Redesigning a minibinder for a Pseudomonas tohonis protein

The target is a transporter substrate-binding domain-containing protein from Pseudomonas tohonis.

Target sequence: MELVTLPAKRILWQMQNENRAHCSVGWIRTAERARFAHFSLPIRPPLSLVVVTSSHALPRLIGFKSLRQLMADPQLRLGVSEGFSYGEELDRRIAGMGKAVVPSNQPPIDQLRLLASNRFDYTLSDPYDFRWAAGQPGYALQALVRLEFPDMPPGRPRHLMCSHALSAATLERIDQAIQRIGKGGDR

Starting binder: MIFIFGEGGELLIKFSPSDEDLFILFIKVLFGDSKKEREAAAKRFEKRSKIKLPKSVKKYIKEN

The two are predicted to dock like this:
């Protein structure tokens, strides 16, 4: 058994191209991904994303009453992580934003660092990522502000994403273990 | 959650059919219902697998 940390795009490539049993934790199920991978039962209840901006950029964002209006403004730049899904609805909006999107190969947690250095004006963050970053030395989170919008799409469940080389019997054992944990520890 | 354990990336877990029980135990390390249960699962995992858990996993268990 081997534990490896890889960029999301490299994990997706290995899921599509390598014929061996492997799983990755915390993935949103999409129709595209379901073509090359199996998805477990959900591993955690979903939480909606929040908008995170810098104290420097905040005056330009504070006047928006909806996420839709914010994302439609071509002057405000959204930082995104390549290979990550923000959920089907937000992924569609992002695909239509053109040059207002600042893509990078950095994971969502590192978008918070780029935001603090004014590389873009806002990003979309999982609340768990923001809380984790707040606990890390060297994050300048005092310069970051969370904004909540009433039209933020509902959060999407996260799953184990497993290669098709995984047997159906093994996937069933995984799902049974997830159900036992979610309903009372070791069960 | 996986992003909690990322050190600039996501976690990929590679295993053989003989490692399935170790993988189920690793699920309990991450997602056990209580800190006590996750800590107990972590000790059992390291003992049985002889694999040292990543620093991000140990930090998650300590803080939650």
């Amino acid at each position: 058994m081997e534990l490896v940390t890889l960029p999301a795009k490299r994990i997706l490539w290995q899921m599509q191209n390598e014929n061996r049993a492997h799983c990755s934790v915390g993935w949103i199920r999409t129709a595209e991904r379901a073509r090359f991978a199996h998805f477990s039962l959900p591993i955690r209840p979903p939480l909606s994303l929040v908008v995170v901006t810098s104290s420097h950029a905040l005056p330009r964002l504070i006047g928006f009453k909806s996420l839709r209006q914010l994302m439609a403004d071509p002057q405000l730049r959204l930082g995104v992580s390549e290979g990550f899904s923000y959920g089907e609805e937000l992924d569609r909006r992002i695909a239509g934003m053109g040059k207002a999107v600042v893509p990078s190969n950095q994971p969502p947690i590192d978008q918070l660092r780029l935001l603090a250095s004014n590389r873009f004006d806002y990003t979309l963050s999982d609340p768990y990522d923001f809380r984790w970053a707040a606990g890390q030395p060297g994050y300048a989170l005092q310069a970051l502000v969370r904004l909540e919008f009433p039209d933020m799409p509902p959060g999407r469940p996260r799953h184990l994403m497993c290669s098709h080389a995984l047997s159906a019997a093994t996937l069933e054992r995984i799902d049974q273990a997830i159900q036992r944990i979610g309903k009372g520890g070791d069960r | 959650m996986i992003f909690i354990f990322g050190e600039g990336g996501e976690l990929l877990i590679k295993f053989s059919p003989s490692d399935e029980d170790l993988f189920i135990l690793f699920i309990k390390v991450l997602f056990g219902d209580s800190k006590k249960e996750r800590e107990a699962a972590a000790k059992r995992f390291e003992k049985r697998s002889k694999i040292k858990l990543p620093k991000s996993v140990k930090k998650y268990i300590k803080e939650n």

Every structure and binding outcome here is a computed prediction, and nothing has been measured.

The first trial, E10K, reverses a charge on the binder's strand, where Glu10 pairs backbones with target Leu6 and lies against Ala8, Ile11 and Trp27. Is this variant predicted to bind better than the parent, meaning the best design so far? No, it is comparable, and the parent stays. Lys10 keeps the pairing, hydrogen-bonds to the backbone of target Gly26 and reaches Phe84, but repulsion from target Arg158 may offset these gains.

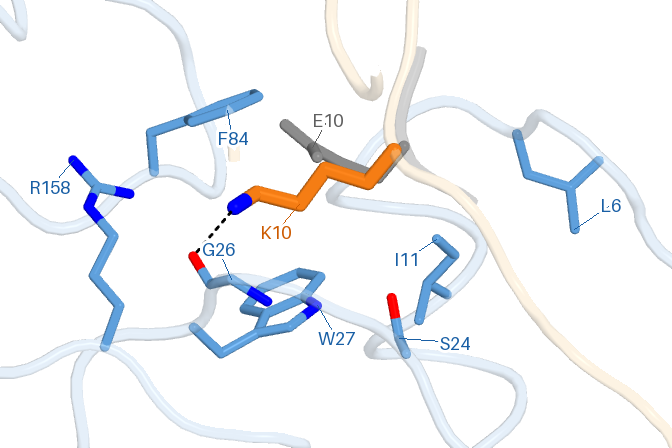
E10K, with the old side chain gray, the new one orange, and target residues including Gly26, Trp27, Phe84 and Arg158 blue. Dashes in these pictures mark polar contacts in a single prediction; the description keeps to bonds found in a majority of the models.

E10G+F15Q+I24V removes the Glu10 side chain and alters two nonpolar residues. Binder Phe15 touches target Met1, His22, Cys23 and Leu166, while Ile24, on the first helix, meets target Arg173, Ile174 and Ala177. What does this do to predicted affinity? It lowers it sharply. The binder shifts, Gly10 pairs with target Val4, Gln15 makes little contact and Val24 retains only Ala177. Lost packing and a more flexible strand could both contribute.

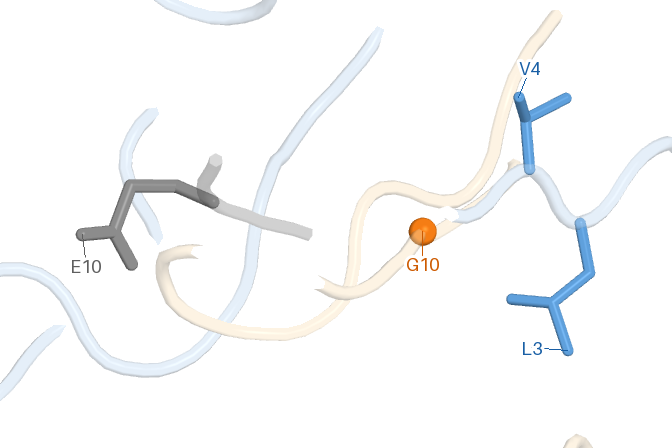
E10G near target Leu3 and Val4, with the old binder laid onto the new pose.

L12D puts an acid on the strand, where Leu12 pairs with target Val4 and rests against Ile11 and His22. How does it stack up against the parent on predicted binding? Roughly level, so it is set aside. Asp12 keeps those contacts and adds a hydrogen bond to His22, perhaps balancing the cost of taking a charge out of water.

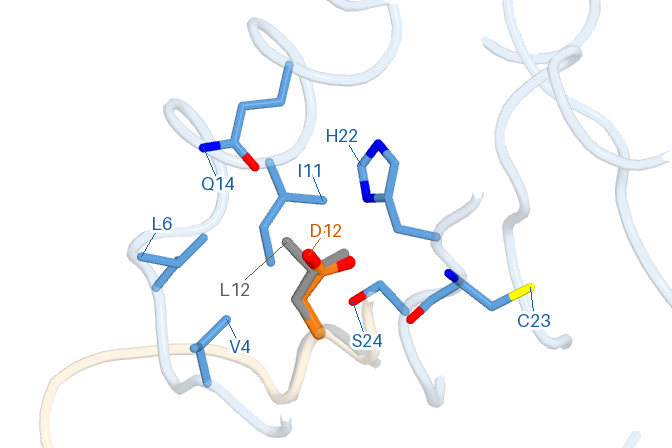
L12D beside target Val4, Ile11 and His22.

E10I+L12V+F26W changes both of those strand positions and helix residue Phe26, which covers target Met1 and Leu3. Is modelled binding worse or better? Far worse. The strand slips, with Ile10 and Val12 taking over the partners of binder Leu11 and Ile13, and Trp26 lands on target Val25. The altered register probably fits less well, though no single substitution can be blamed.

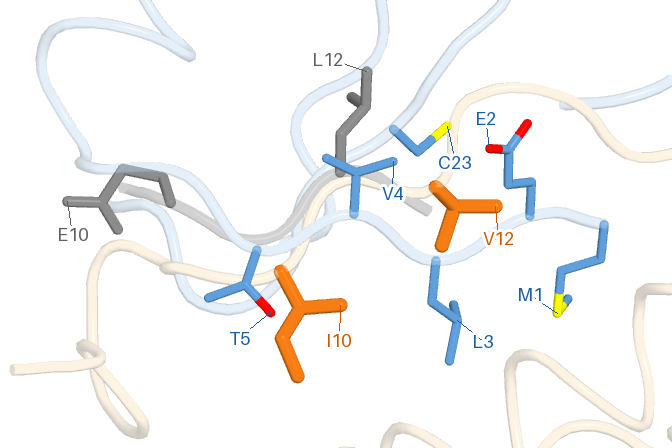
L12V and E10I near target Met1, Leu3 and Cys23, with the old binder laid onto the new pose.

E10K+L12D+I27L combines two earlier substitutions with one at helix residue Ile27, which contacts target Leu160 and Ile174. Is this predicted to be the better binder? Yes, and it becomes the parent. Lys10 and Asp12 hydrogen-bond as they do separately, Leu27 stays against Leu160, and binder Leu11 gains backbone pairing and packing with target Val25. Neither strand substitution helps alone, so the gain may come from Leu27 or from the combination.

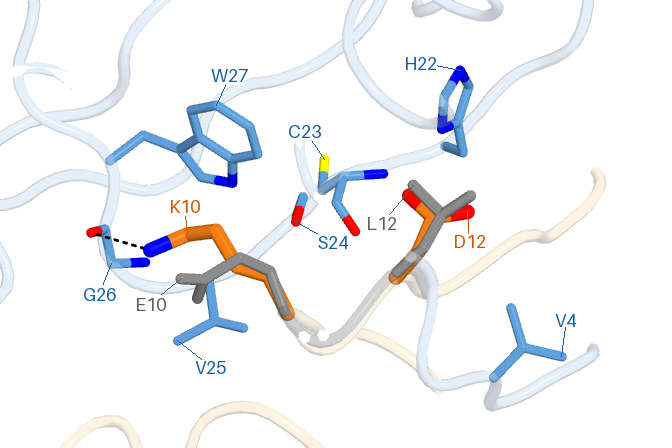
E10K and L12D with target Val4, His22, Val25, Gly26 and Trp27.

In I2P+D19Q+F31L, binder Ile2 starts out grazing target Tyr128 and Asp129, Asp19 bonds to the backbone of target Met1, and Phe31 covers target Val25, Ile43, Leu160 and Ile181. What happens to computed affinity? It rises, and all three substitutions carry forward. Pro2 settles against target Tyr128 and Trp132, Gln19 preserves the bond, and Leu31 keeps Ile43 and Ile181. Proline suits aromatic surfaces and may steady the loop, but its contribution is not isolated.

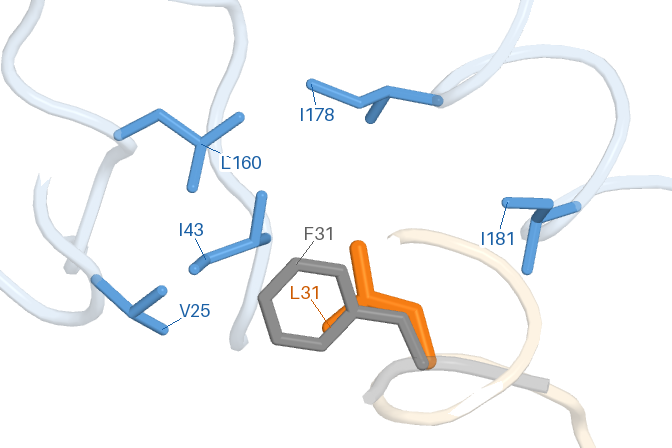
F31L among target Val25, Ile43, Leu160, Ile178 and Ile181.

M1G+D12N+K14Y replaces binder Met1, whose backbone bonds to target Arg44; Asp12, bonded to target His22; and Lys14, which pairs with target Glu2, bonds to Gln14 and touches Arg20 and His22. Where does its predicted binding stand? About level with the parent, which stays. Gly1 loses steady contact, Asn12 behaves like aspartate, and Tyr14 adds packing on target Glu2 and Val4. The preserved strand hydrogen bonds may explain the tolerance.

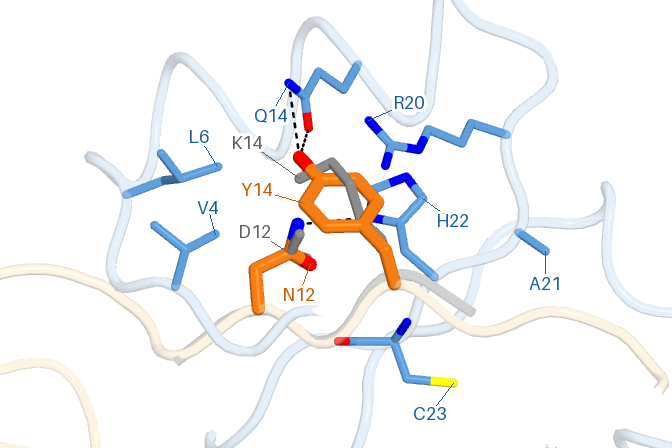
D12N and K14Y near target Val4, Gln14, Arg20 and His22.

M1F alone makes the binder's first residue, next to target Arg44, aromatic. Is binding expected to be worse or better? Neither, and the substitution is dropped. Phe1 trades the Arg44 hydrogen bond for contact with target Tyr128, apparently an even exchange.

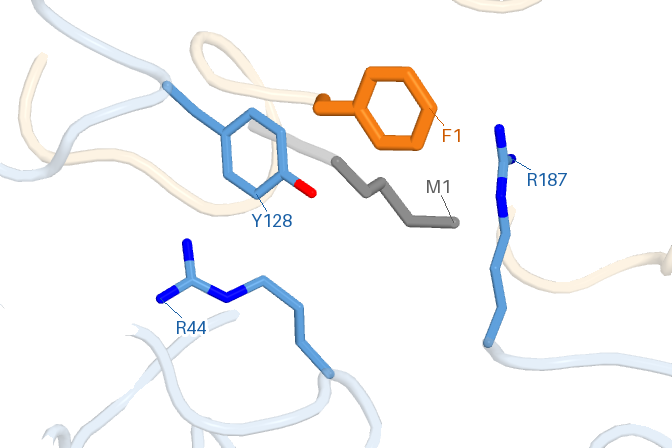
M1F with target Arg44, Tyr128 and Arg187.

E7W+G8F+L11V enlarges two loop residues that only brush the target around Pro107, and shortens Leu11, which lies on target Val25. Is this variant predicted to bind better? No, much worse. Neither new ring finds much contact. Val11 keeps its backbone bonds to target Ser24 and Val25 but loses the packing, and binder Phe5 moves against Val25. A rearranged loop or the shorter strand side chain could be responsible.

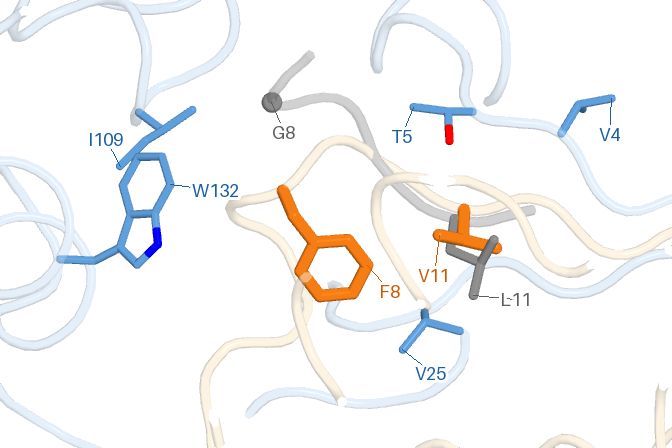
L11V and G8F near target Thr5, Val25, Ile109 and Trp132.

G6M+D12Q+I24Y alters binder Gly6, at the edge of target Thr5; Asp12, against target Leu6, Ile11 and His22; and Ile24, against the target helix bearing Ala177. What does this do to predicted affinity? It falls steeply. Met6 reaches target Asp129 and Trp132, but Gln12 leaves Leu6 and Ile11, Tyr24 leaves Ala177, and binder Asp21 loses its salt bridge to target Arg173. Although Gln12 and Tyr24 form new hydrogen bonds, their size may disturb a close fit.

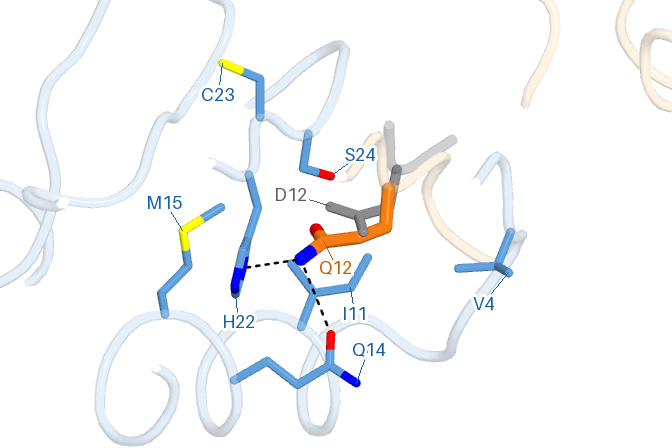
D12Q beside target Val4, Ile11, Gln14 and His22.

P2E+K28Y+L30M replaces Pro2, on target Tyr128 and Trp132, along with helix residues Lys28 and Leu30, on target Ile181 and Val25 respectively. How does it compare with the parent in modelled binding? Far behind. The binder moves, leaving Glu2 away from the aromatic pair and Met30 without a steady partner, while Tyr28 retains Ile181. Losing those nonpolar contacts is a plausible cause.

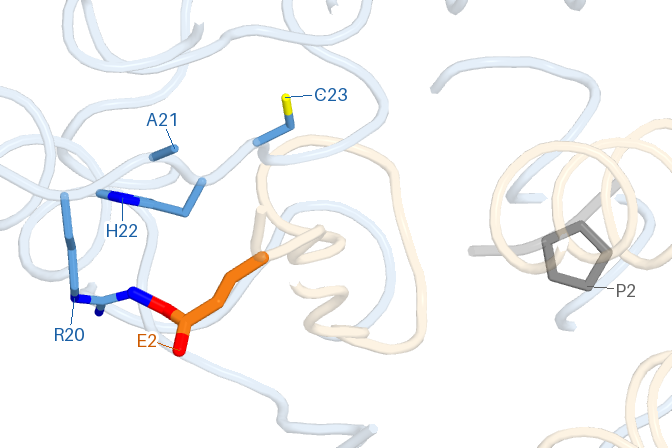
P2E near target Arg20 through Cys23, with the old binder laid onto the new pose.

F3L+F5R+L11Q changes Phe3, which spans target Val25, Gly26, Ile43, Arg44 and Arg158; Phe5, which skims target Thr5; and Leu11, on target Val25. Is predicted binding worse or better? Much worse. Leu3 gives up Val25 and Ile43, yet Arg5 gains a salt bridge to target Asp129 and Gln11 a hydrogen bond to Thr5. These contacts do not readily explain so large a drop.

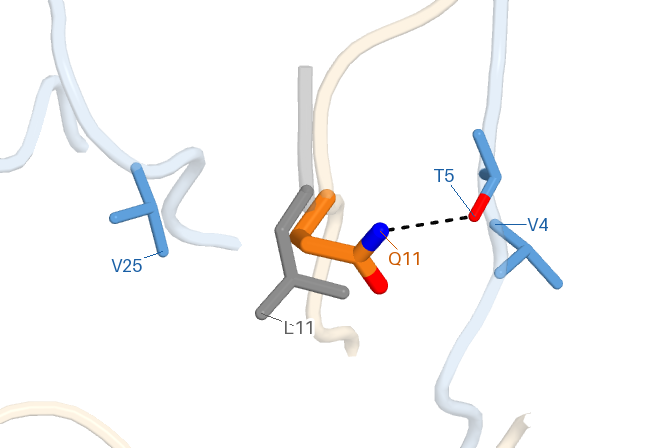
L11Q with target Val4, Thr5 and Val25.

I24Y+L27F+L30F puts rings along the binder's first helix, where the old residues meet target Ala177, Leu160 and Val25 respectively. Is this predicted to be the better binder? No, it is far worse. The variant cannot be placed reliably on the target, so its contacts are unknown. Crowding of a closely packed surface is one possibility.

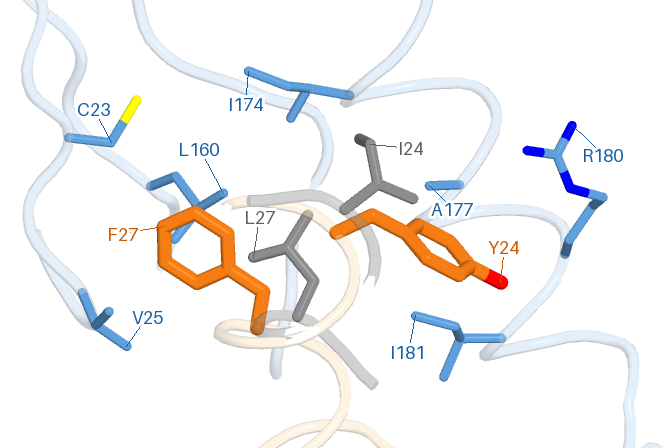
I24Y and L27F laid onto the parent's pose, near target Leu160, Ile174 and Ala177.

K10R+K14E+F15L changes Lys10 and Lys14, hydrogen-bonded to target Gly26 and Gln14 respectively, and Phe15, against target Met1, Cys23 and Leu166. What does this do to expected affinity? It lowers it greatly. Backbone pairing survives, but both of those hydrogen bonds vanish and Leu15 packs only against Leu166. Glu14 gains a salt bridge to target Arg20 while approaching the like charge of target Glu2. Backbone pairing alone seems insufficient.

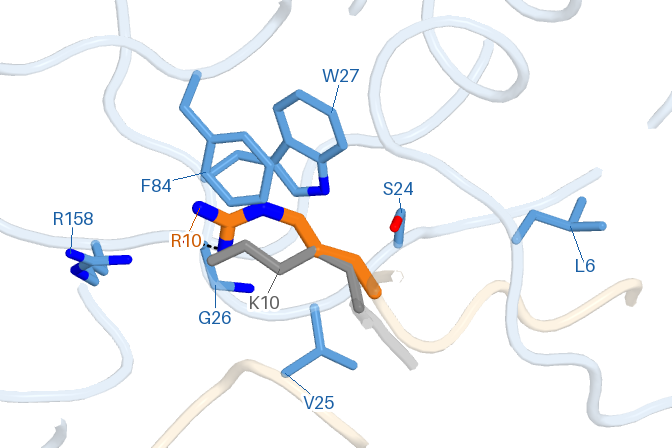
K10R beside target Gly26, Trp27, Phe84 and Arg158.

Q19K replaces the loop glutamine that bonds to the backbone of target Met1. How does it stack up on predicted binding? Roughly level, leaving the parent in place. Lys19 hardly reaches that methionine, but binder Phe23 now touches it, suggesting that the lost bond is dispensable or compensated.

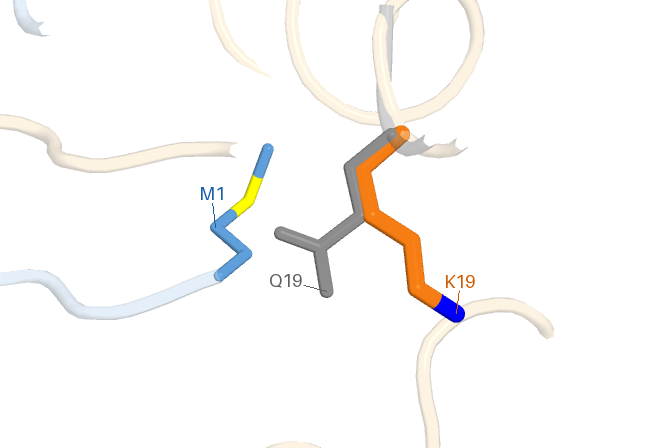
Q19K next to target Met1.

F3M puts a flexible chain in place of the binder ring lying across target Val25, Gly26, Ile43, Arg44 and Arg158. Is computed binding worse or better? Better, and this becomes the parent. Met3 keeps Gly26 and both arginines, its backbone bonds to target Asp129, and binder Ile4 gains contact with target Pro108. Methionine may let the loop settle closer.

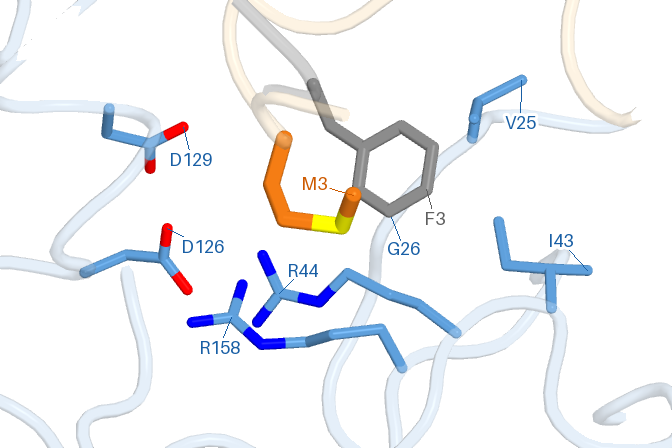
F3M among target Gly26, Arg44, Asp129 and Arg158.

F23L+F26Q+L27K alters the helix face where Phe23 meets target Cys23, Leu160 and Ile174, Phe26 meets target Leu3, and Leu27 meets target Leu160. Is the variant predicted to bind better? No, far worse, and no dependable bound arrangement emerges. Shrinking one side chain and putting polar or charged ones against a hydrophobic patch probably undermines the fit.

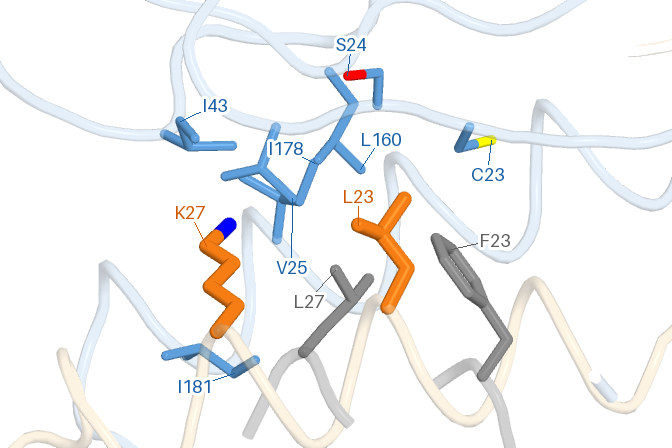
F23L and L27K laid onto the parent's pose, near target Cys23, Val25 and Leu160.

L53K adds a charge in a later binder loop, where Leu53 only grazes target Leu3. What does it do to predicted affinity? It lowers it, so the parent stays. Lys53 lies against Leu3, but binder Met1, Asp12 and Phe23 lose contacts with target Arg44, Leu6 and Leu160 respectively, while others form. The local contact does not explain the decline; leucine may help support the binder's own fold.

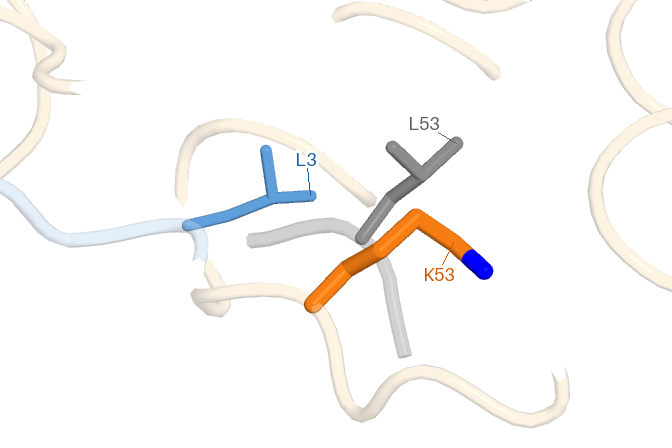
L53K beside target Leu3.

The best design overall carries I2P+F3M+E10K+L12D+D19Q+I27L+F31L. Its interface is modelled with confidence, and it is predicted to bind far better than the starting binder.

Final binder: MPMIFGEGGKLDIKFSPSQEDLFILFLKVLLGDSKKEREAAAKRFEKRSKIKLPKSVKKYIKEN

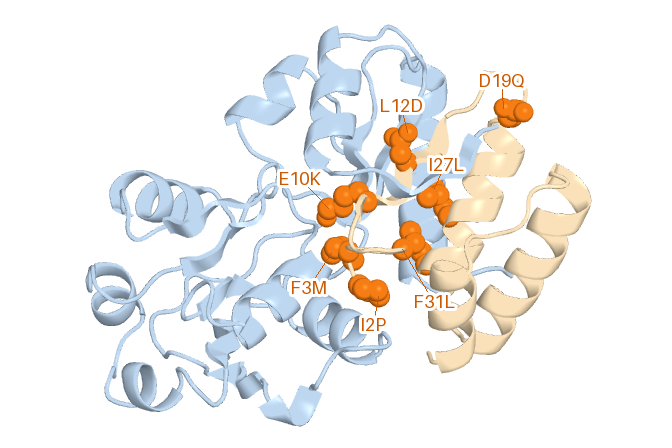
The final complex, with the target pale blue, the binder pale orange and side chains that differ from the start as orange spheres.

The predictions favor a binder strand at positions 10 to 14 that pairs with target Glu2 to Leu6 on one side and Cys23 to Val25 on the other. The best design has lysine at 10, leucine at 11 and phenylalanine just beyond the strand at 15. Position 12 accepts leucine, aspartate or asparagine beside target His22, and position 14 accepts lysine or tyrosine, both of which bond to target Gln14.

On the binder's first helix, they favor phenylalanines at 23 and 26 and medium aliphatic side chains at 24, 27, 30 and 31, facing the target's hydrophobic surface, with acids at 20 and 21 beside target Arg173. In the opening loop, the favored combination has proline at 2 against target Trp132 and methionine at 3 near target Arg44 and Asp129. Binder positions 1 and 19 appear tolerant.

The predictions disfavor changes that shift the strand's register, combinations that add several rings or polar groups to the helix face, bulky residues around binder positions 6 to 8, and lysine at 53. Apart from the last, these warnings come from grouped substitutions, so they apply most securely to those combinations.